Interviewer: What is the target?

Designer: It is bacterial uS11, a protein of the small ribosomal subunit, and the binder is a nanobody. All the structures and outcomes here come from computation rather than experiment.

Interviewer: These are the sequences, each numbered sequentially rather than by an antibody scheme.

Target: MSYKKKTKKQKRQIDSAIAHVKSTFNNTLVSITTEDGDVLLRSSSGALGFKGARKGTPFVASQIGTNLAKEMVAMGIKSLEVNLQGPGSGRDSIVRAFQSSGLNISTLRDVTPLPHNGCRAPKKRRV

Starting nanobody: DVQLVESGGGLVQPGGSLRLSCAASESISSFNYMAWYRQGPGEQRELVAVITRKDRTNYADSVKGRFTISRDNAKNMVYLLMSNLRPEDTAVYYCNRGLRSPWGQGTQVTVSS

Predicted structure:
Amino acid sequence: MSYKKKTKKQKRQIDSAIAHVKSTFNNTLVSITTEDGDVLLRSSSGALGFKGARKGTPFVASQIGTNLAKEMVAMGIKSLEVNLQGPGSGRDSIVRAFQSSGLNISTLRDVTPLPHNGCRAPKKRRV
Amino acid sequence: DVQLVESGGGLVQPGGSLRLSCAASESISSFNYMAWYRQGPGEQRELVAVITRKDRTNYADSVKGRFTISRDNAKNMVYLLMSNLRPEDTAVYYCNRGLRSPWGQGTQVTVSS
Repeated sequence: MSYKKKTKKQKRQIDSAIAHVKSTFNNTLVSITTEDGDVLLRSSSGALGFKGARKGTPFVASQIGTNLAKEMVAMGIKSLEVNLQGPGSGRDSIVRAFQSSGLNISTLRDVTPLPHNGCRAPKKRRV
Repeated sequence: DVQLVESGGGLVQPGGSLRLSCAASESISSFNYMAWYRQGPGEQRELVAVITRKDRTNYADSVKGRFTISRDNAKNMVYLLMSNLRPEDTAVYYCNRGLRSPWGQGTQVTVSS
């Protein structure tokens, strides 16, 4: 005898989210998702109208972070996991913008992929 | 711009119920989220409820267990079912699809004996 499960489709809350920050020298791209990958918000340097090399600056990244943080707070998100990818100079600026907006950053990771063609020995020390 | 029109407000006694409606001029199935906000007399606008494209929801603590947000993609409607209403729920209620959309006229809810 199996349990009869009176299941209504459970509505999951969205008080936590994951920020995926991809930072390059020329651009900063951010998406905000649920834990199972449903996209809630997106932004980028280009979406805010910045052009050229300025798209990768800490100032632009800070603007992206502040605007997204306002939207996250406005939709009730309280806790944020942040995954950072890439070498761009703006990734710290986005994290600071998230923090200053009252979001609780529960996890901060660097998820930059390692080089594929580079299972090389560690760099040797020399004089 | 997407036009959003709120309706369904009115005068109701404490403990009563109302269902607010938000009609959208475009398909709501493509919006990442929809939300209800409210602004009481002399107060700032505050979040009441949110629903995502995948039906995740969140509620302000003051309304949890009493209010239910829902949507009907076929009718392009978002709803707020309000139960066990109290005088402090008196406010103008607004729906929005993110902070980039213009605010509509809202719909007044008044809870008083």

Where does the nanobody sit?

Designer: Its CDR2 lies against target loops bearing Arg12, Ile14, Thr34, Asp36 and Asp38. CDR1 reaches Leu40 on a target strand and Met75 on a helix. CDR3 and part of the framework meet that helix around Lys70, Glu71 and Ala74.

Interviewer: Suppose K54I is introduced into CDR2. What happens to predicted binding?

Designer: The binder's Lys54 rests against the target's Asp38. With isoleucine, predicted binding weakens sharply, and no reliable pose emerges. A branched hydrocarbon is probably a poor neighbour for a carboxylate.

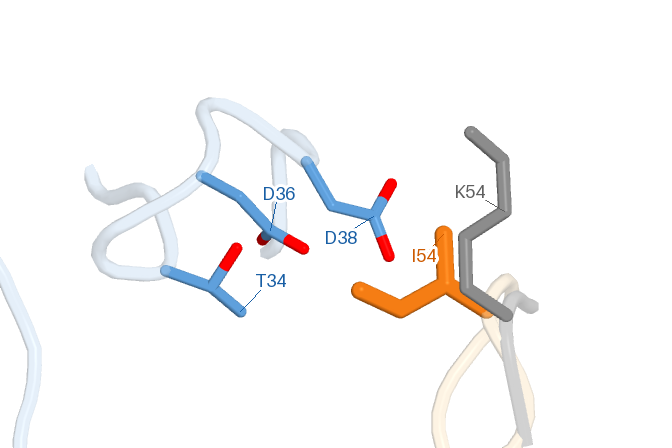
K54I is overlaid on the earlier pose near target Thr34, Asp36 and Asp38, with the old side chain gray, the new one orange and target residues blue. Throughout, dashed lines are the polar contacts of just the one model drawn; only those that persist from model to model count as bonds in the text.

Interviewer: If we swap in R53F next door, is the binder expected to hold on any differently?

Designer: Arg53 forms a salt bridge with the target's Asp38. The mutant is predicted to lose much of its hold, with no dependable placement. Phenylalanine cannot replace that charge pairing, which may be why.

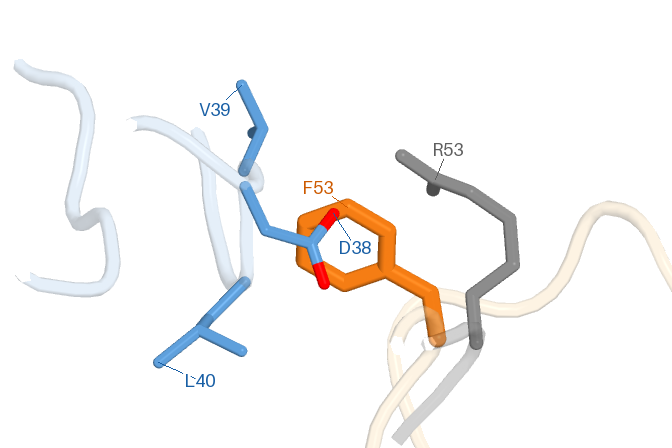
R53F is overlaid on the earlier pose beside target Asp38, Val39 and Leu40.

Interviewer: What is R53Y, which replaces the same salt-bridging arginine, likely to do?

Designer: It is expected to diminish binding greatly, and again the pose is uncertain. Tyrosine adds a hydroxyl to the ring, but that apparently cannot stand in for a positive charge here.

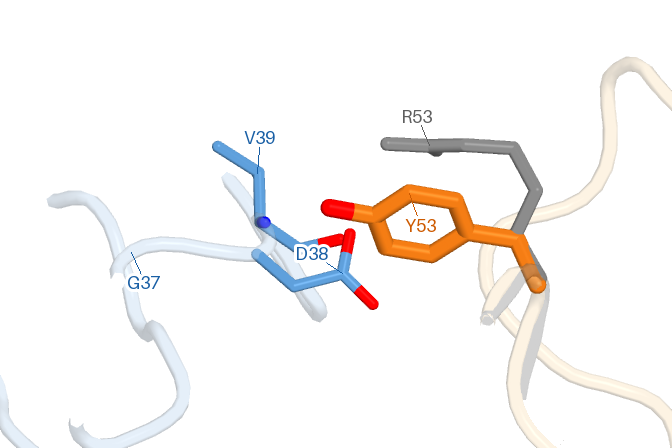
R53Y is overlaid on the earlier pose beside target Gly37, Asp38 and Val39.

Interviewer: Is predicted binding preserved, improved or reduced following Y33D in CDR1?

Designer: Tyr33 lies against the target's Met75. Predicted binding is heavily reduced, without a trustworthy pose. Aspartate takes away the ring covering the methionine and may also bring negative charge too near the target's Glu71.

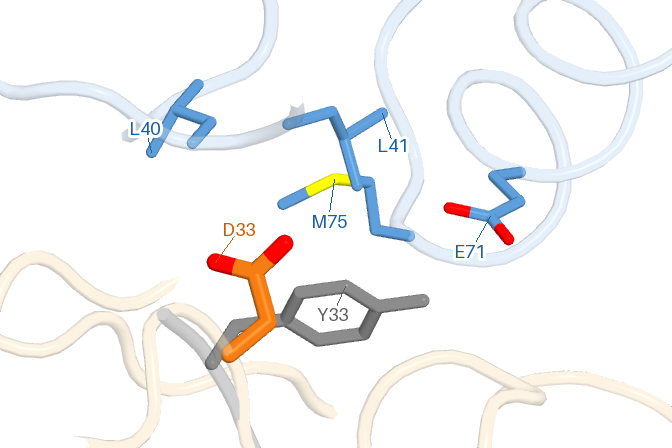
Y33D is overlaid on the earlier pose among target Leu40, Leu41, Glu71 and Met75.

Interviewer: With R56W in CDR2, is the mutant predicted to bind more tightly or more loosely than the running best, still our starting design?

Designer: Arg56 touches the target's Arg12, Ile14 and Thr34 and makes a salt bridge with Asp36. The mutant is predicted to bind more tightly and becomes the running best. Trp56 keeps those neighbours, adds Gln13 and hydrogen-bonds to Asp38, while the binder's Asn58 gains contact with Ile14. A broad ring with a hydrogen-bond donor seems worth more than the lost salt bridge.

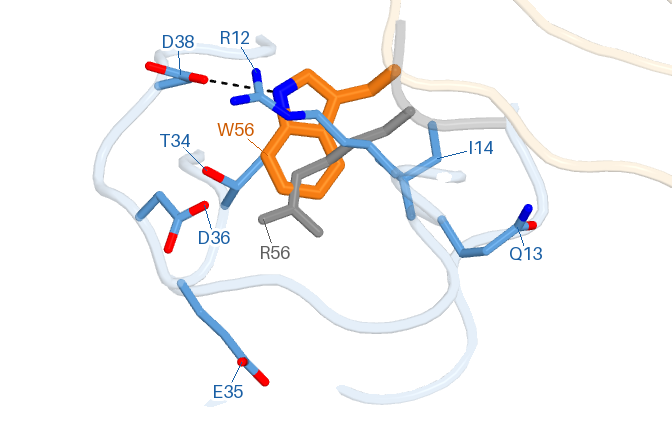
R56W is shown with target Arg12, Gln13, Ile14, Thr34, Glu35, Asp36 and Asp38.

Interviewer: Suppose we add K54Q to that design. What happens?

Designer: Lys54 now only grazes the target's Arg12 and Asp38. Predicted binding changes little, so lysine stays. Gln54 rests on Asp38 and makes a backbone hydrogen bond to Arg12. In this setting, a flexible polar residue seems adequate without the charge.

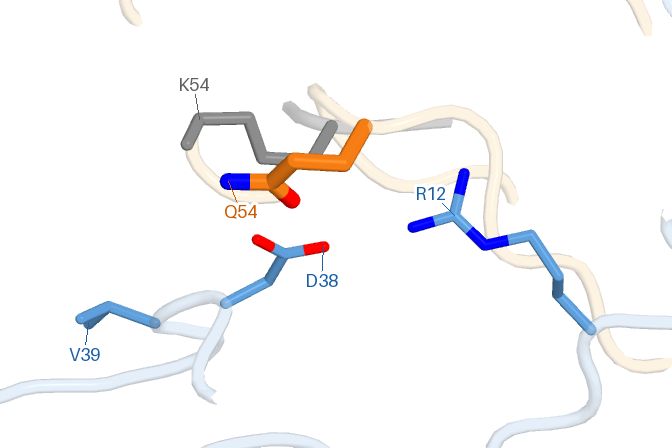
K54Q is shown with target Arg12, Asp38 and Val39.

Interviewer: With Y59F in CDR2, is the binder expected to hold on any differently?

Designer: Tyr59 has no lasting contact with the target. The predicted hold is about the same, and the mutation is not kept. Phe59 just brushes the target's Gln13, so the hydroxyl appears to matter little.

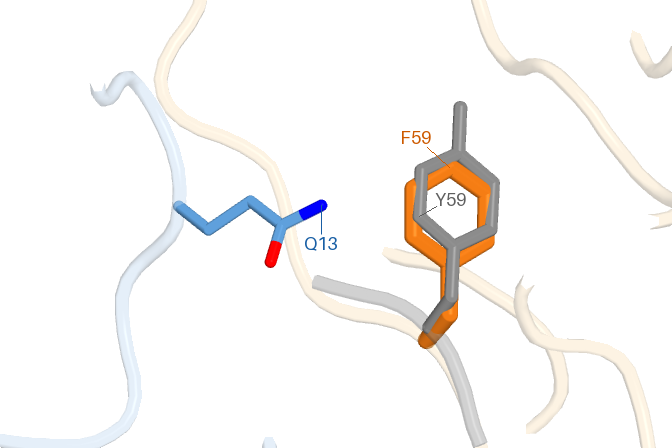
Y59F is shown near target Gln13.

Interviewer: What is T57S+G98P+L99F likely to do?

Designer: Thr57 pairs backbone to backbone with the target's Arg12 and Ile14. In CDR3, Gly98 skims Glu71, while Leu99 contacts Lys70 and Ala74 and has a backbone hydrogen bond to Glu71. The combination is predicted to diminish binding severely and gives no convincing pose. Proline could distort CDR3, or phenylalanine crowd the helix, but the effects cannot be separated.

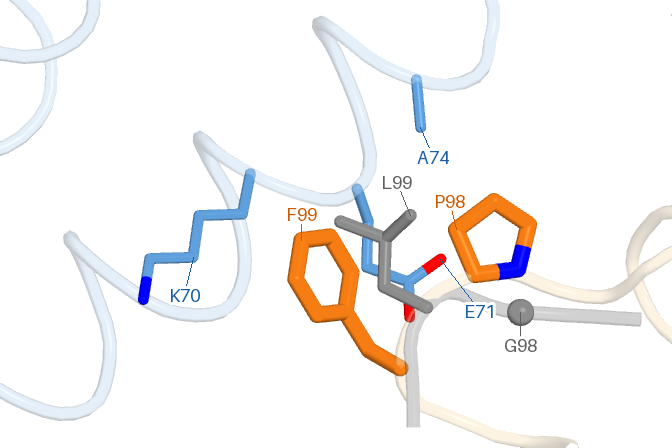
L99F and G98P are overlaid on the earlier pose beside target Lys70, Glu71 and Ala74.

Interviewer: Is predicted binding preserved, improved or reduced following T52A+T57K+L99V?

Designer: Thr52 in CDR2 leans on the target's Leu40, and Thr57 and Leu99 sit as just described. Predicted binding is improved, and all three mutations join the running best. Ala52 lightly touches Ile14, Leu40 and Met75, Lys57 retains the backbone pairing, and Val99 contacts Lys70 and Glu71, keeping the hydrogen bond. The binder's Lys54 gains a salt bridge with Asp38, while its Val50 loses Ile14. The smaller side chains may let the loops settle differently, but no single mutation can take the credit.

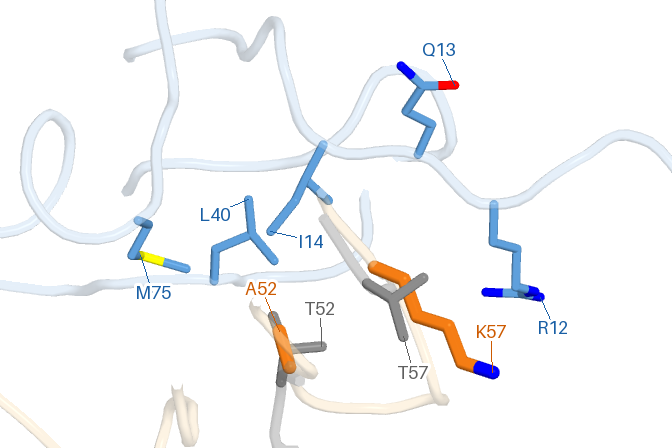
T57K and T52A are shown with target Arg12, Gln13, Ile14, Leu40 and Met75.

Interviewer: Is the N32Y+W56R+K57T mutant predicted to bind more tightly or more loosely than the running best?

Designer: Asn32 in CDR1 touches the target's Leu41, Trp56 spans the loops from Arg12 to Asp38, and Lys57 makes the backbone pairing. The prediction is far looser binding. Tyr32 meets Leu40 and Arg42 instead, and Thr57 loses the pairing. Arg56 forms salt bridges with Asp36 and Asp38 but sits near the like charge of Arg12. Repulsion and lost backbone bonds may both contribute, although threonine did support that pairing earlier.

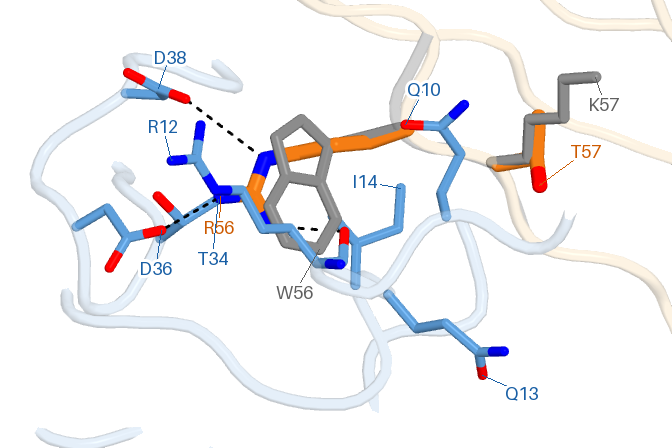
W56R and K57T are shown with the old binder overlaid on the new pose, near target Gln10, Arg12, Gln13, Ile14, Thr34, Asp36 and Asp38.

Interviewer: Suppose Y33W+R53W+W56I is introduced. What happens?

Designer: Tyr33 now hydrogen-bonds to the target's Glu71 besides covering Met75, Arg53 only grazes Val39, and Trp56 spans the loops. Predicted binding weakens drastically, with no reliable pose. Losing the tyrosine hydroxyl or the broad ring at 56 could be responsible, as could the bulk at 53.

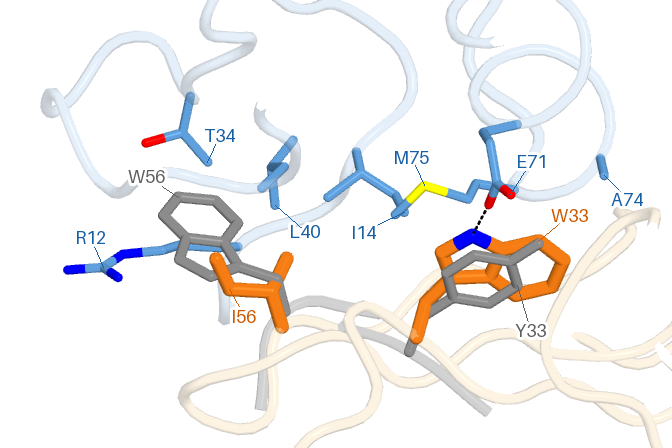
W56I and Y33W are shown with target Arg12, Ile14, Thr34, Leu40, Glu71, Ala74 and Met75.

Interviewer: If we swap in W56F alone, does the predicted hold change?

Designer: Trp56 has its wide footprint and its hydrogen bond to the target's Asp38. The mutant is predicted to hold far less well. Phe56 still touches Arg12, Ile14, Thr34 and Asp38 and reaches Leu40, but gives up Gln13, Asp36 and the hydrogen bond. Being aromatic seems insufficient without the indole's size and NH group.

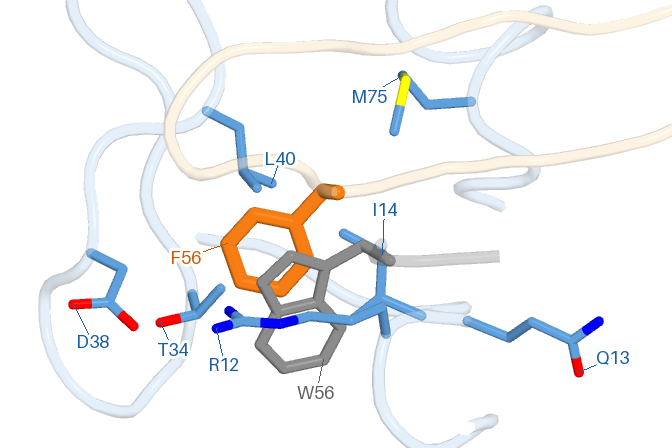
W56F is shown with target Arg12, Gln13, Ile14, Thr34, Asp38, Leu40 and Met75.

Interviewer: What is Y33R+K54E+G98A likely to do?

Designer: Tyr33 engages the target's Glu71 and Met75, Lys54 pairs with Asp38, and Gly98 skims Glu71. Binding is expected to fall steeply, and the pose is unresolved. Glutamate at 54 would face another acid, a plausible cause, though the other mutations could hurt too.

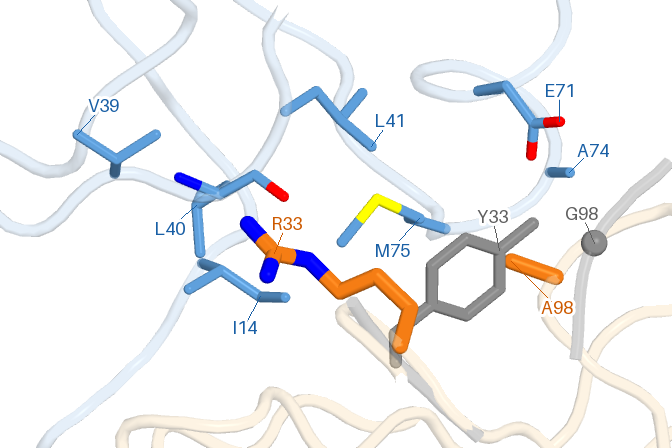
Y33R and G98A are overlaid on the earlier pose near target Ile14, Val39, Leu40, Leu41, Glu71, Ala74 and Met75.

Interviewer: Is predicted binding preserved, improved or reduced following Y59I?

Designer: Tyr59 still makes no steady contact with the target. Predicted binding is improved, so this becomes the running best. Ile59 makes no steady contact either, and the contacts do not explain the gain.

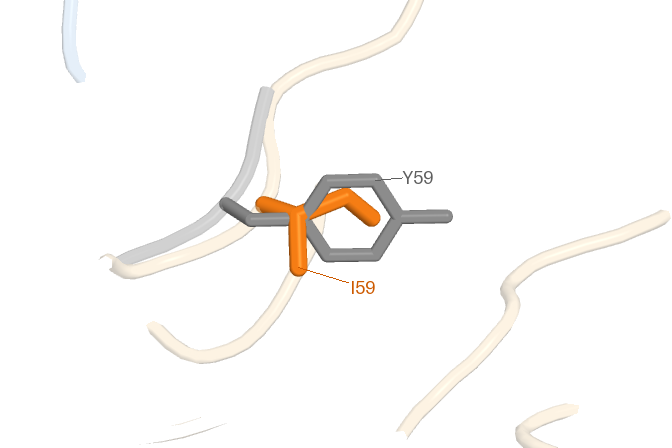
Y59I is shown with no target residue close enough to draw.

Interviewer: Is the W56S mutant expected to bind more tightly or more loosely than that design?

Designer: Trp56 still lies across the target's loops and bonds to Asp38. The mutant is predicted to bind much more loosely. Ser56 only brushes Ile14, Thr34 and Asp38, and the binder's Lys54 loses its salt bridge. The binder's Asn32, Val50 and Val99 pick up Leu40, Ile14 and Ala74 respectively, but apparently cannot make up for the missing ring.

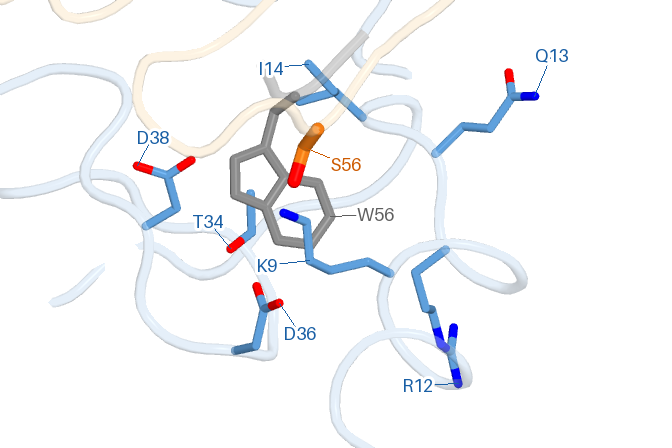
W56S is shown with target Lys9, Arg12, Gln13, Ile14, Thr34, Asp36 and Asp38.

Interviewer: Suppose N32I+G98K+V99Y is introduced. What happens?

Designer: Asn32 touches the target's Leu41, Gly98 skims Glu71, and Val99 sits against Lys70 and Glu71 with its backbone hydrogen bond. Predicted binding weakens greatly, leaving no credible pose. Larger CDR3 side chains may not fit against the helix, but the mutation at 32 clouds that reading.

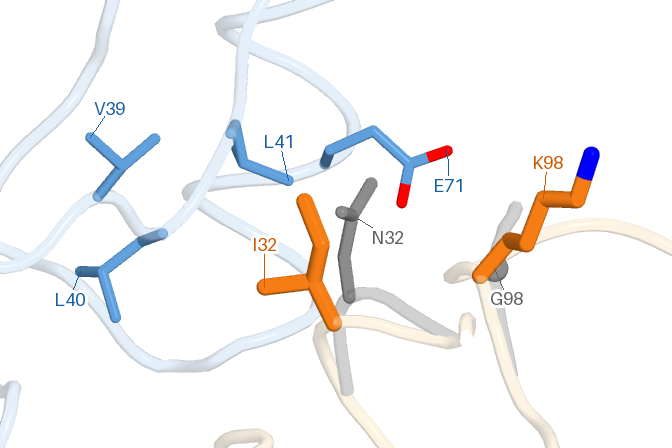
N32I and G98K are overlaid on the earlier pose near target Val39, Leu40, Leu41 and Glu71.

Interviewer: Which design is best overall?

Designer: The one carrying T52A+R56W+T57K+Y59I+L99V. It is predicted to bind far better than the start, with a confidently modelled interface.

Its sequence is: DVQLVESGGGLVQPGGSLRLSCAASESISSFNYMAWYRQGPGEQRELVAVIARKDWKNIADSVKGRFTISRDNAKNMVYLLMSNLRPEDTAVYYCNRGVRSPWGQGTQVTVSS

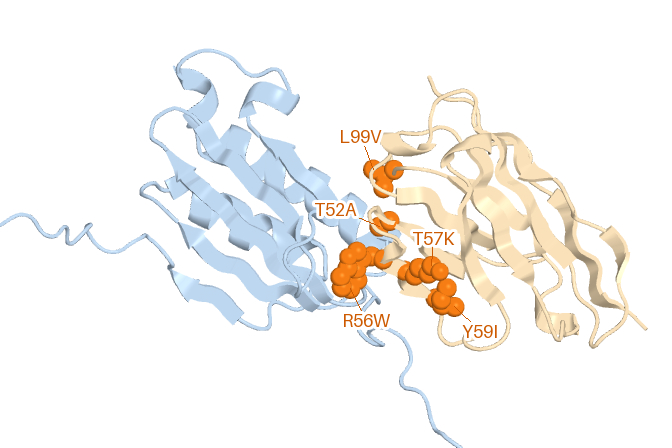
The final complex has the target in pale blue, the binder in pale orange and the side chains that differ from the start as orange spheres.

Interviewer: So what does this target want from a binder?

Designer: The predictions most clearly favor tryptophan at binder position 56, covering the target's Arg12 to Ile14, Thr34 and Asp36 and hydrogen-bonding to Asp38. Beside it, they favor backbone pairing from 57 to Arg12 and Ile14, and lysine at 54 facing Asp38, where glutamine is tolerated in an earlier design.

At the target's helix, the favored design has Tyr33 on Met75 and Glu71, Val50 on Met75, and Tyr37 and Asn58 bonding to the target backbone. Compact Val99 sits against Lys70 and Glu71, and Asn32 touches Leu41 on the strand. Ala52, Lys57 and Val99 are supported only as a set, and Ile59 helps for no visible reason.

The predictions argue against smaller side chains at 56, isoleucine at 54, aromatics in place of Arg53 and aspartate at 33. More tentatively, since the evidence comes from combined mutations, they also disfavor an acid at 54 and added bulk at 98 and 99.